User: The target is ribosomal silencing factor RsfS from Bacteroidia.

Target sequence: MLKTEQVVNKIIEALEDNKAHRIVKIDLRKIENCFCSFFVICHGTSGTHIAGLTDAVEEKVREDLDERPFHIEGLNAAQWVVVDYGDIVVHIFEKELRDYYQLEDFWADAQITEIAGEPEMLTYSGYHTTNGTN

Starting minibinder sequence: DLKKLMKASIKYLKKAAKDPELSPSIRNQAKKIARYLEKHQDSPNEGLGAYVRLLMRMLIRAVEVHKEQQAAKNGGKHHN

A model of the two together, with the target as the first chain:
């Protein structure tokens, strides 16, 4: 098994174990000249939850695979945390920012897989129909 | 400084989008990224800054690969 796939699987496991919402894996390997192989995208319910998800990913990947991220950005505000493992980039959002920035839509030409995660909170007000097409 | 990063990135991308020496695919990528950055250029967020750096790395790598392919076609003649 490729090390990259092992790392992705471990990241997803850590996120699932810590109740991340709407975990999505984007396979970028068929995108010409892409900078990495995978995005993993999810959201948490609070800044505390987002920070906890970040810590859980780091700990589990380090303990189980002896891998560490090159950079972590956005942890101070804990609204959009980017955990950069080089070939894998993890995006941990608050829900409103996830809906606003729509990274999945930007990468709609890639293979996108939704992993079972915590159910979406029922707070509908029509925000999912934004006109953020690229 | 996120504002400066956004401005410089958009400037580079707009130049690349109009560069006839680049492939249509690269010009379209540059245009798509520039549009996305312009949409969000006034949004202060550290995560956005990290994401912009990743997008720019992708585009710059695509340009580098294209230039290498052009050099290989020309037999490594005296140019990029």

Advisor: All structures and changes in binding described here are computed predictions, with no measurement to confirm them.

User: What happens with glutamine in place of the binder's Arg61, a helix 3 residue with no stable hold on the target?

Advisor: The variant ranks better and becomes the working design. Gln61 rests against target Phe35, which suggests that a shorter, neutral side chain settles beside this aromatic ring more easily than a long, charged one.

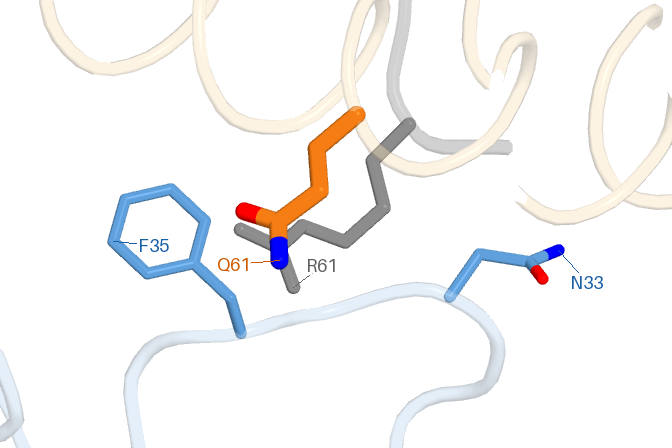
Glutamine in place of Arg61 near target Asn33 and Phe35, with the old side chain gray, the new one orange and target residues blue. Here and below, any dashes link polar atoms that lie close in one sampled model; the text counts only contacts that most of the models share.

User: How about tyrosine in place of Asn45, aspartate in place of Arg53 and valine in place of Met58?

Advisor: Loop residue Asn45 only grazes the target. On helix 3, Arg53 forms a salt bridge with target Glu73, and Met58 meets target Cys34, Phe35, Cys36 and Trp107. Together the swaps are expected to hurt badly. Tyr45 gains target Leu97 and Tyr101, but the salt bridge disappears and Val58 no longer reaches target Cys36 or Trp107. Binder Glu46 also sits near the like charge of target Glu73. Lost packing and poorer charge matching may both contribute.

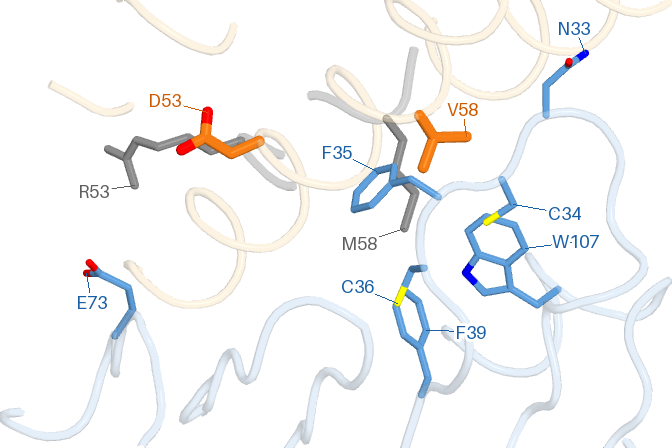
Valine in place of Met58 and aspartate in place of Arg53, with target Cys34, Phe35, Glu73 and Trp107.

User: What about glutamate in place of Ile26, histidine in place of Tyr36 and tryptophan in place of Tyr51?

Advisor: On helix 2, Ile26 brushes target Asn33, while Tyr36 leans on target Phe106 and hydrogen-bonds to the backbone of target Tyr101. Tyr51, on helix 3, sits among target Phe39, Trp80, His91 and Leu103 and hydrogen-bonds to target Trp107. This variant ranks far worse. It cannot be placed reliably on the target, so there are no contacts to explain why.

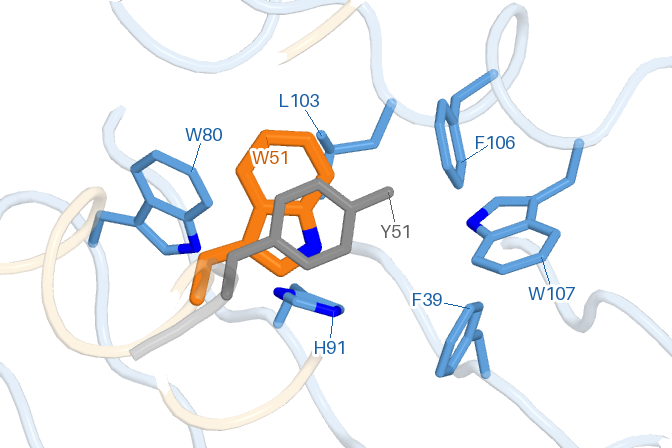
Tryptophan in place of Tyr51, with target Phe39, Trp80, His91 and Trp107.

User: Suppose we put phenylalanine in place of both Tyr36 and Tyr51, and lysine in place of Ile33, which skims target Phe106 from helix 2?

Advisor: That is predicted to be very harmful. Both rings still lie against the target, but without hydroxyls they lose their hydrogen bonds to target Tyr101 and Trp107. Lys33 stays at the edge of target Phe106, putting a charge where a nonpolar side chain was. Any of these could contribute.

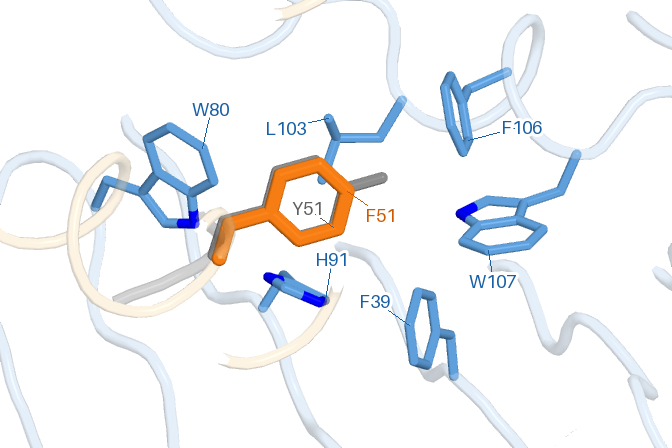
Phenylalanine in place of Tyr51, with target Phe39, Trp80, Leu103 and Trp107.

User: Binder Ala50, on helix 3, lies against target Glu73 and Val82. What does valine in its place do?

Advisor: It ranks worse. Valine touches the same two residues, but binder Arg53 loses its salt bridge to target Glu73, and binder Ser25 loses hydrogen bonds to target Glu32 and Asn33. The extra bulk probably shifts the binder, and the packing gained elsewhere does not seem to compensate.

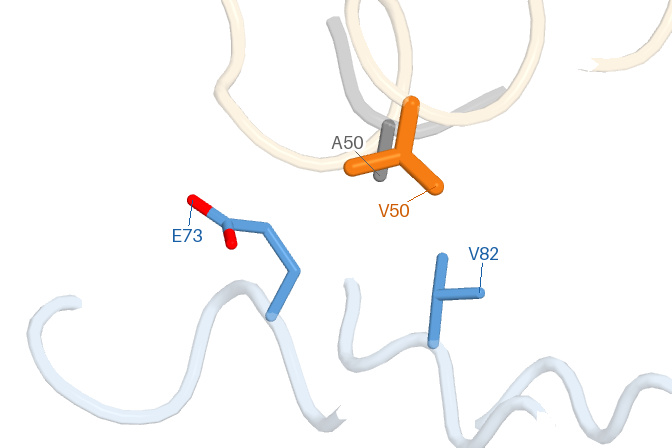
Valine in place of Ala50, with target Glu73 and Val82.

User: And phenylalanine in place of Tyr36, glutamine in place of Lys39 and lysine in place of Arg57?

Advisor: Tyr36 supplies the bond to target Tyr101's backbone, nearby Lys39 grazes target Tyr100 and Gln102, and Arg57 on helix 3 forms a salt bridge with target Asp84. The combination is expected to hurt. Phe36 retains packing without the hydrogen bond, Gln39 has no lasting contact, and Lys57 hardly reaches target Asp84. Losing two polar links is a plausible cause, though their effects cannot be separated.

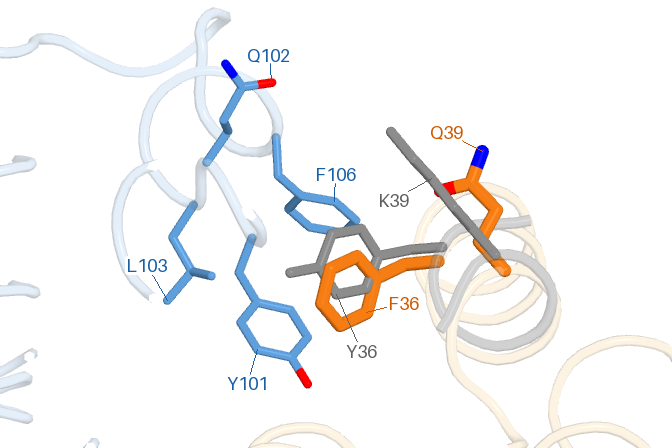
Phenylalanine in place of Tyr36 and glutamine in place of Lys39, with target Tyr101, Gln102 and Phe106.

User: What comes of valine in place of Ile26, glutamate in place of Leu48 and phenylalanine in place of Leu54?

Advisor: Ile26 lightly contacts target Asn33. On helix 3, Leu48 rests on target Trp80 and Tyr101, and Leu54 on target Phe39 and Val89. The variant ranks worse. Val26 loses its contact, Glu48 adds a hydrogen bond to target Tyr101, and Phe54 spreads across target Phe35, Cys36, Phe39 and Trp107. Binder Arg57, however, loses its salt bridge. That loss, the larger ring or a charge among aromatic residues may outweigh the new contacts.

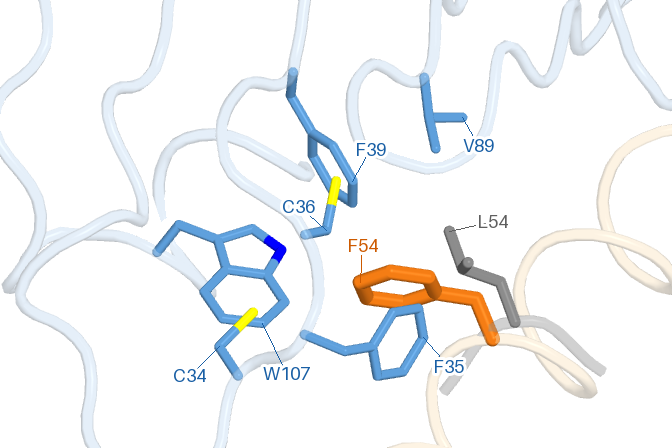
Phenylalanine in place of Leu54, with target Phe35, Phe39, Val89 and Trp107.

User: Binder Gln29, on helix 2, just reaches target Glu32 and Asn33. How does methionine fare in its place?

Advisor: The swap is predicted to be harmless, ranking about the same, and is not kept. Met29 lies against target Phe106 and Trp107, a reasonable nonpolar match, so the contacts do not explain the lack of gain.

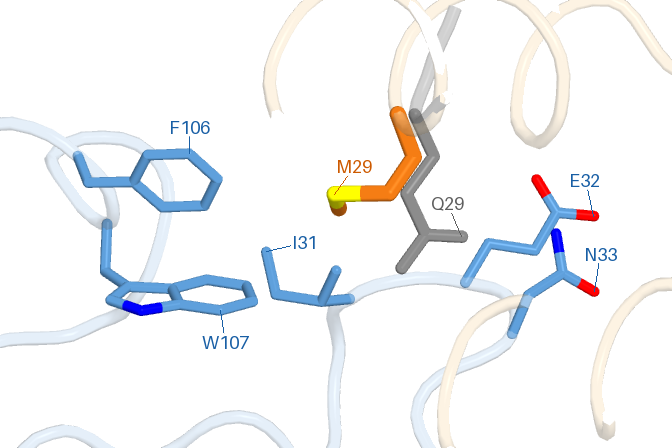
Methionine in place of Gln29, with target Glu32, Asn33, Phe106 and Trp107.

User: What about glycine in place of Leu54, the residue against target Phe39 and Val89?

Advisor: It is expected to hurt greatly. Both contacts vanish, leaving a faint touch on target Phe35. With no side chain, glycine probably leaves a gap over this nonpolar patch, and it may loosen the helix too.

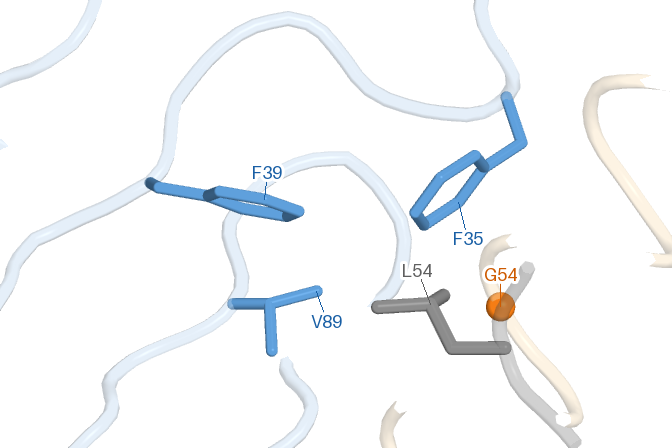
Glycine in place of Leu54, with target Phe35, Phe39 and Val89.

User: And glutamine in place of Leu54, over the same patch?

Advisor: This also ranks far worse. Gln54 keeps target Val89 but loses target Phe39. Glutamine is roughly leucine's size, so the likely problem is a polar amide on a hydrophobic surface.

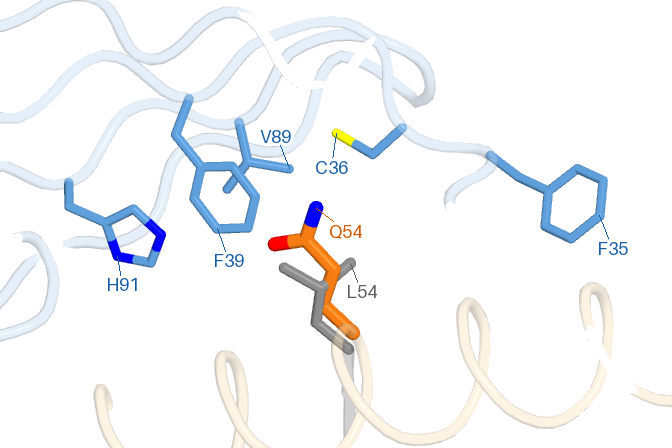
Glutamine in place of Leu54, with target Phe39, Val89 and His91.

User: What happens with lysine in place of Asn28 and aspartate in place of both Ser43 and Pro44?

Advisor: Asn28 on helix 2 and Pro44 in the following loop have no consistent target partner, while loop residue Ser43 grazes target Tyr100 and Tyr101. The set is predicted to be helpful, and all three swaps join Gln61 in the working design. Asp43 hydrogen-bonds to both tyrosines, and binder Glu46 gains contacts with target Asn76 and the backbone of target Ala77. A carboxylate suits tyrosine hydroxyls, which may explain the gain, but Lys28 and Asp44 could contribute despite having no steady contacts.

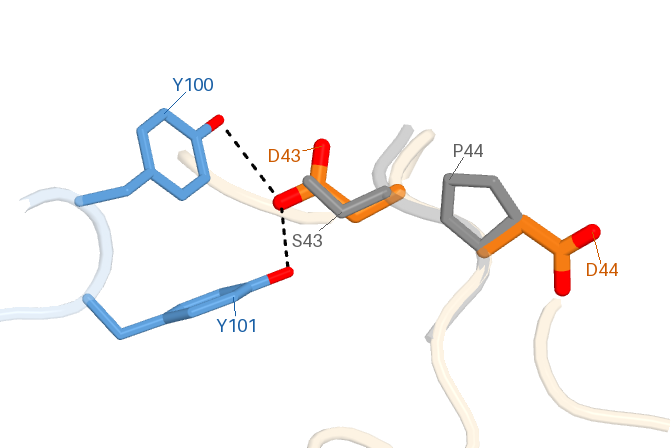
Aspartate in place of both Ser43 and Pro44, with target Tyr100 and Tyr101.

User: Binder Lys32, on helix 2, lies along target Phe106 and hydrogen-bonds to its backbone. What about arginine in its place?

Advisor: The ranking is essentially unchanged, so lysine stays. Arginine makes the same contacts, suggesting that either long, positive side chain can serve.

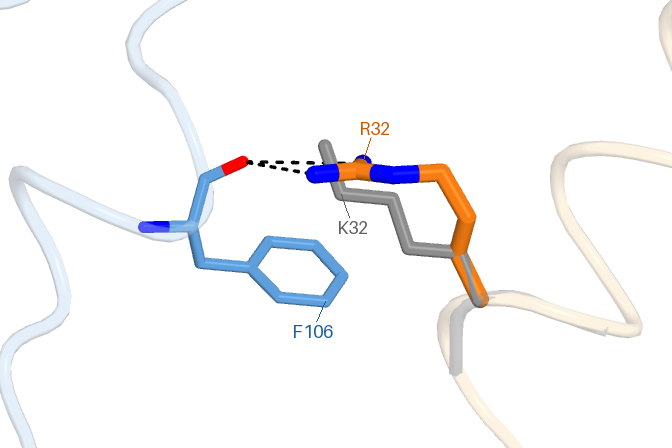
Arginine in place of Lys32, with target Phe106.

User: How about serine in place of Gln29, aspartate in place of Glu46 and proline in place of Arg57?

Advisor: Gln29 brushes target Glu32 and Asn33, Glu46 on helix 3 engages the target loop at Gly74, Asn76 and Ala77, and Arg57 pairs with target Asp84. These swaps are predicted to be very harmful, and no dependable bound arrangement emerges. Proline cannot form that salt bridge and tends to break helices, making it a suspect, but it is not tested alone.

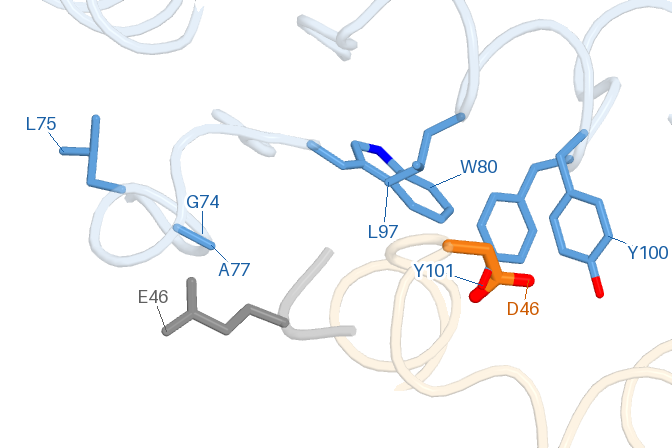
Aspartate in place of Glu46, with the variant laid onto the earlier design's pose near target Gly74, Leu75, Ala77 and Trp80.

User: What does phenylalanine in place of Tyr51 do by itself, given that tyrosine's hydrogen bond to target Trp107?

Advisor: It ranks worse. The ring stays among target Phe39, Trp80, His91 and Leu103, but the hydrogen bond is gone. Since only the hydroxyl is removed, that bond probably matters.

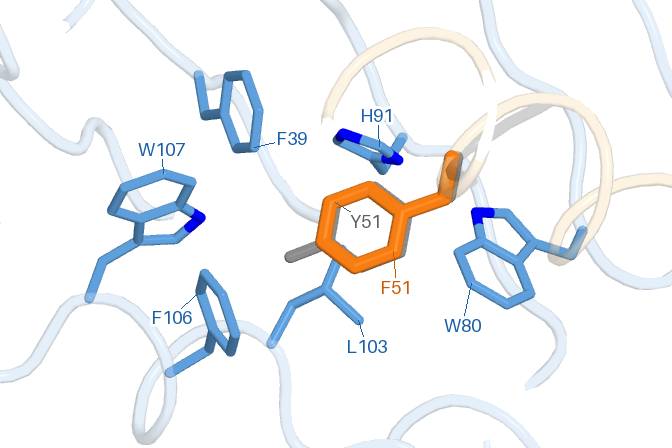
Phenylalanine in place of Tyr51, with target Phe39, Trp80, His91 and Trp107.

User: And valine in place of Gly47, which sits on helix 3 just within reach of target Trp80 and Val82?

Advisor: It is expected neither to help nor to hurt, and glycine stays. Val47 presses against target Glu73 and Trp80, and binder Lys32 gains a salt bridge to target Asp109, but binder Glu46 loses its packing against target Gly74 and Asn76. The gains and losses may cancel.

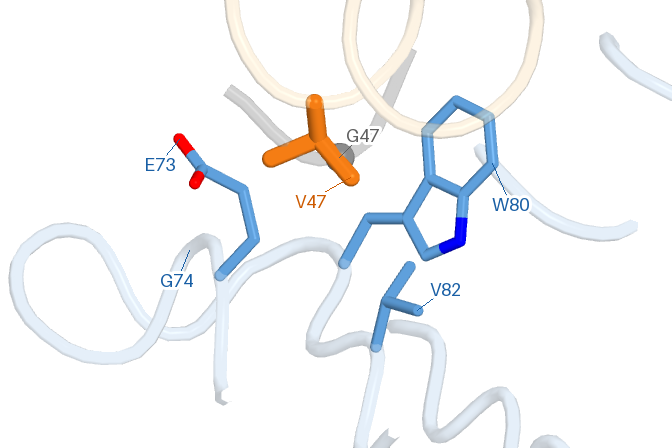
Valine in place of Gly47, with target Glu73, Gly74, Trp80 and Val82.

User: What about isoleucine in place of Leu54, beside target Phe39 and Val89?

Advisor: This swap is expected to help and enters the working design. Ile54 keeps target Val89 and trades target Phe39 for Asp84, while binder Met58 picks up that Phe39 and leaves target Cys34. Isoleucine preserves leucine's size and nonpolar character, and its different branching may let the neighboring side chains fit together better.

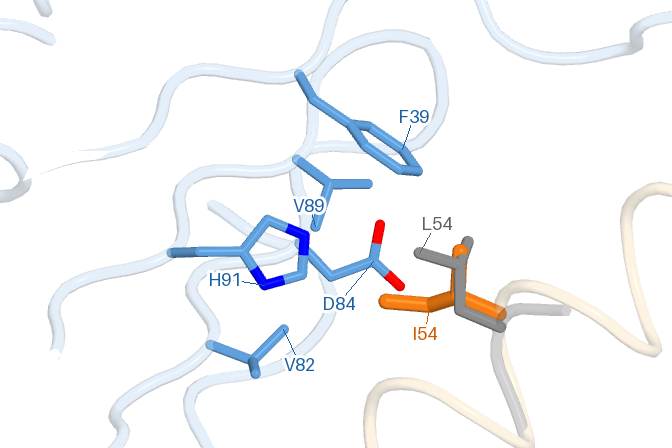
Isoleucine in place of Leu54, with target Phe39, Asp84 and Val89.

User: What follows from lysine in place of Ser25, threonine in place of Tyr36 and valine in place of Tyr51?

Advisor: Ser25, on helix 2, touches target Glu32 and hydrogen-bonds to target Asn33. The tyrosines provide ring packing and the bonds to target Tyr101 and Trp107. The variant ranks far worse, and its position on the target is too uncertain to describe. Removing two large aromatic anchors is a plausible cause, though Lys25 may share the blame.

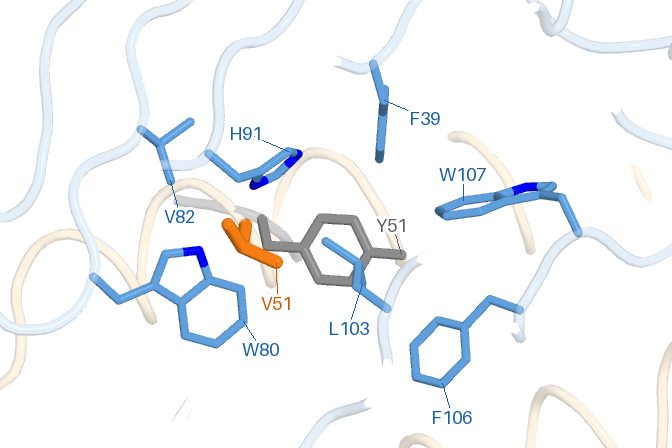
Valine in place of Tyr51, with target Phe39, Trp80, His91 and Trp107.

User: And valine in place of Ile33, tryptophan in place of Tyr51 and tyrosine in place of Ala62?

Advisor: Ile33 skims target Phe106, Tyr51 occupies its pocket bonded to target Trp107, and Ala62 on helix 3 meets target Asn33 and Phe35. The combination is expected to hurt considerably. Val33 contacts target Phe106 more fully, Trp51 adds target Val89 and Tyr62 adds target Cys34. However, the bond to target Trp107 is lost, as is one from binder Arg57 to the backbone of target Gly86. The two larger side chains may push polar partners out of alignment.

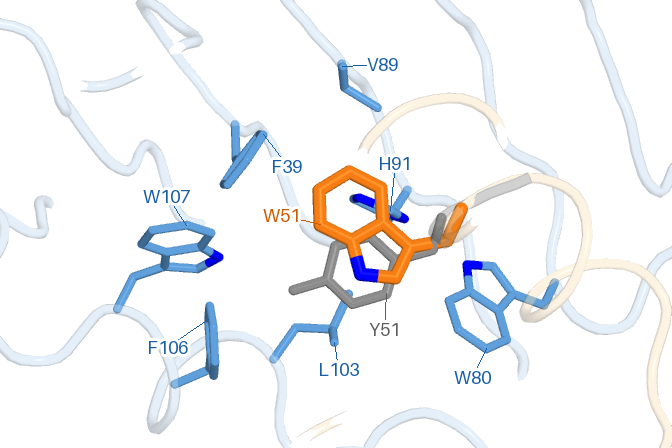
Tryptophan in place of Tyr51, with target Phe39, Trp80, Val89 and Trp107.

User: With binder Ile54 present, Tyr51 still bonds to target Trp107. How does phenylalanine in place of Tyr51 fare now?

Advisor: Again it is predicted to be harmful. The ring keeps its packing but loses the hydrogen bond, and binder Glu46 loses its bond to target Ala77. The hydroxyl appears useful with either leucine or isoleucine at binder position 54.

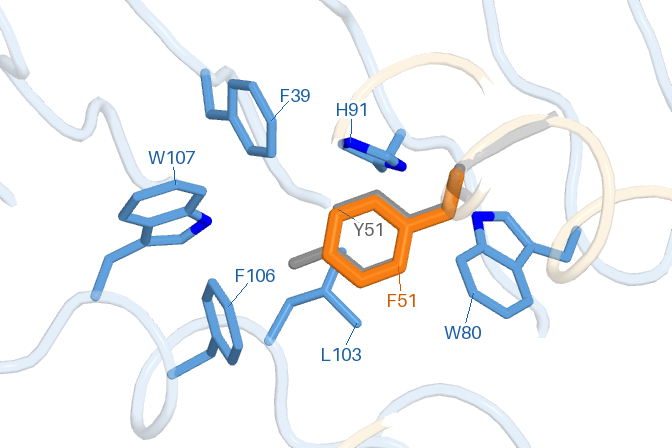
Phenylalanine in place of Tyr51, with target Trp80, His91, Leu103 and Trp107.

User: Which design ranks best overall?

Advisor: It is the working design carrying Lys28, Asp43, Asp44, Ile54 and Gln61, which ranks far better than the start and has a confidently predicted interface.

Its sequence: DLKKLMKASIKYLKKAAKDPELSPSIRKQAKKIARYLEKHQDDDNEGLGAYVRILMRMLIQAVEVHKEQQAAKNGGKHHN

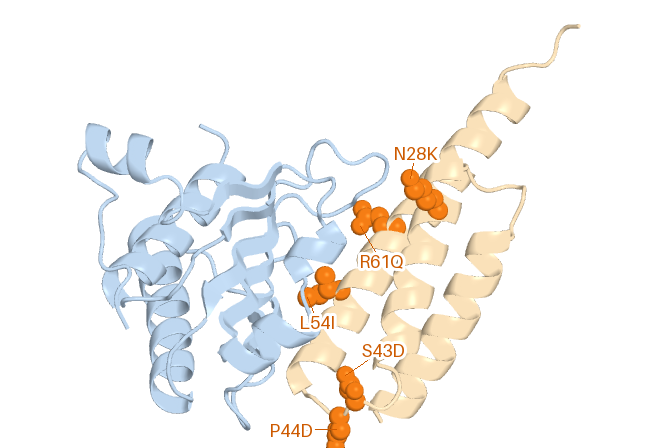
The whole final complex, with the target pale blue, the binder pale orange and side chains that differ from the start as orange spheres.

User: What does this target want from a binder?

Advisor: The predictions favor a nonpolar face on helix 3, supported by well-placed polar groups. At its center, binder position 51 is best as tyrosine, with its ring among target Phe39, Trp80, His91 and Leu103 and its hydroxyl bonded to target Trp107. Position 54 favors a medium aliphatic side chain against target Val89, with isoleucine ahead of leucine, and position 50 favors alanine over valine. Binder Leu48, Leu55 and Met58 cover neighboring aromatic residues, and Gln61 is preferred to arginine beside target Phe35.

Around this core, the best-ranked design keeps Lys32 and Tyr36 bonded to the target backbone, Glu46 on the target loop at Asn76, and Arg57 paired with target Asp84. Arginine serves about equally at binder position 32. Binder Asp43 engages target Tyr100 and Tyr101, though its benefit is seen only alongside two other swaps.

The predictions argue against removing the binder's Tyr51 hydroxyl or putting glycine or glutamine at position 54. With less certainty, because the swaps come in groups, they also disfavor resizing Tyr51, replacing Tyr36, breaking the arginine salt bridges and putting proline in helix 3. Extra contacts alone do not reliably improve predicted binding.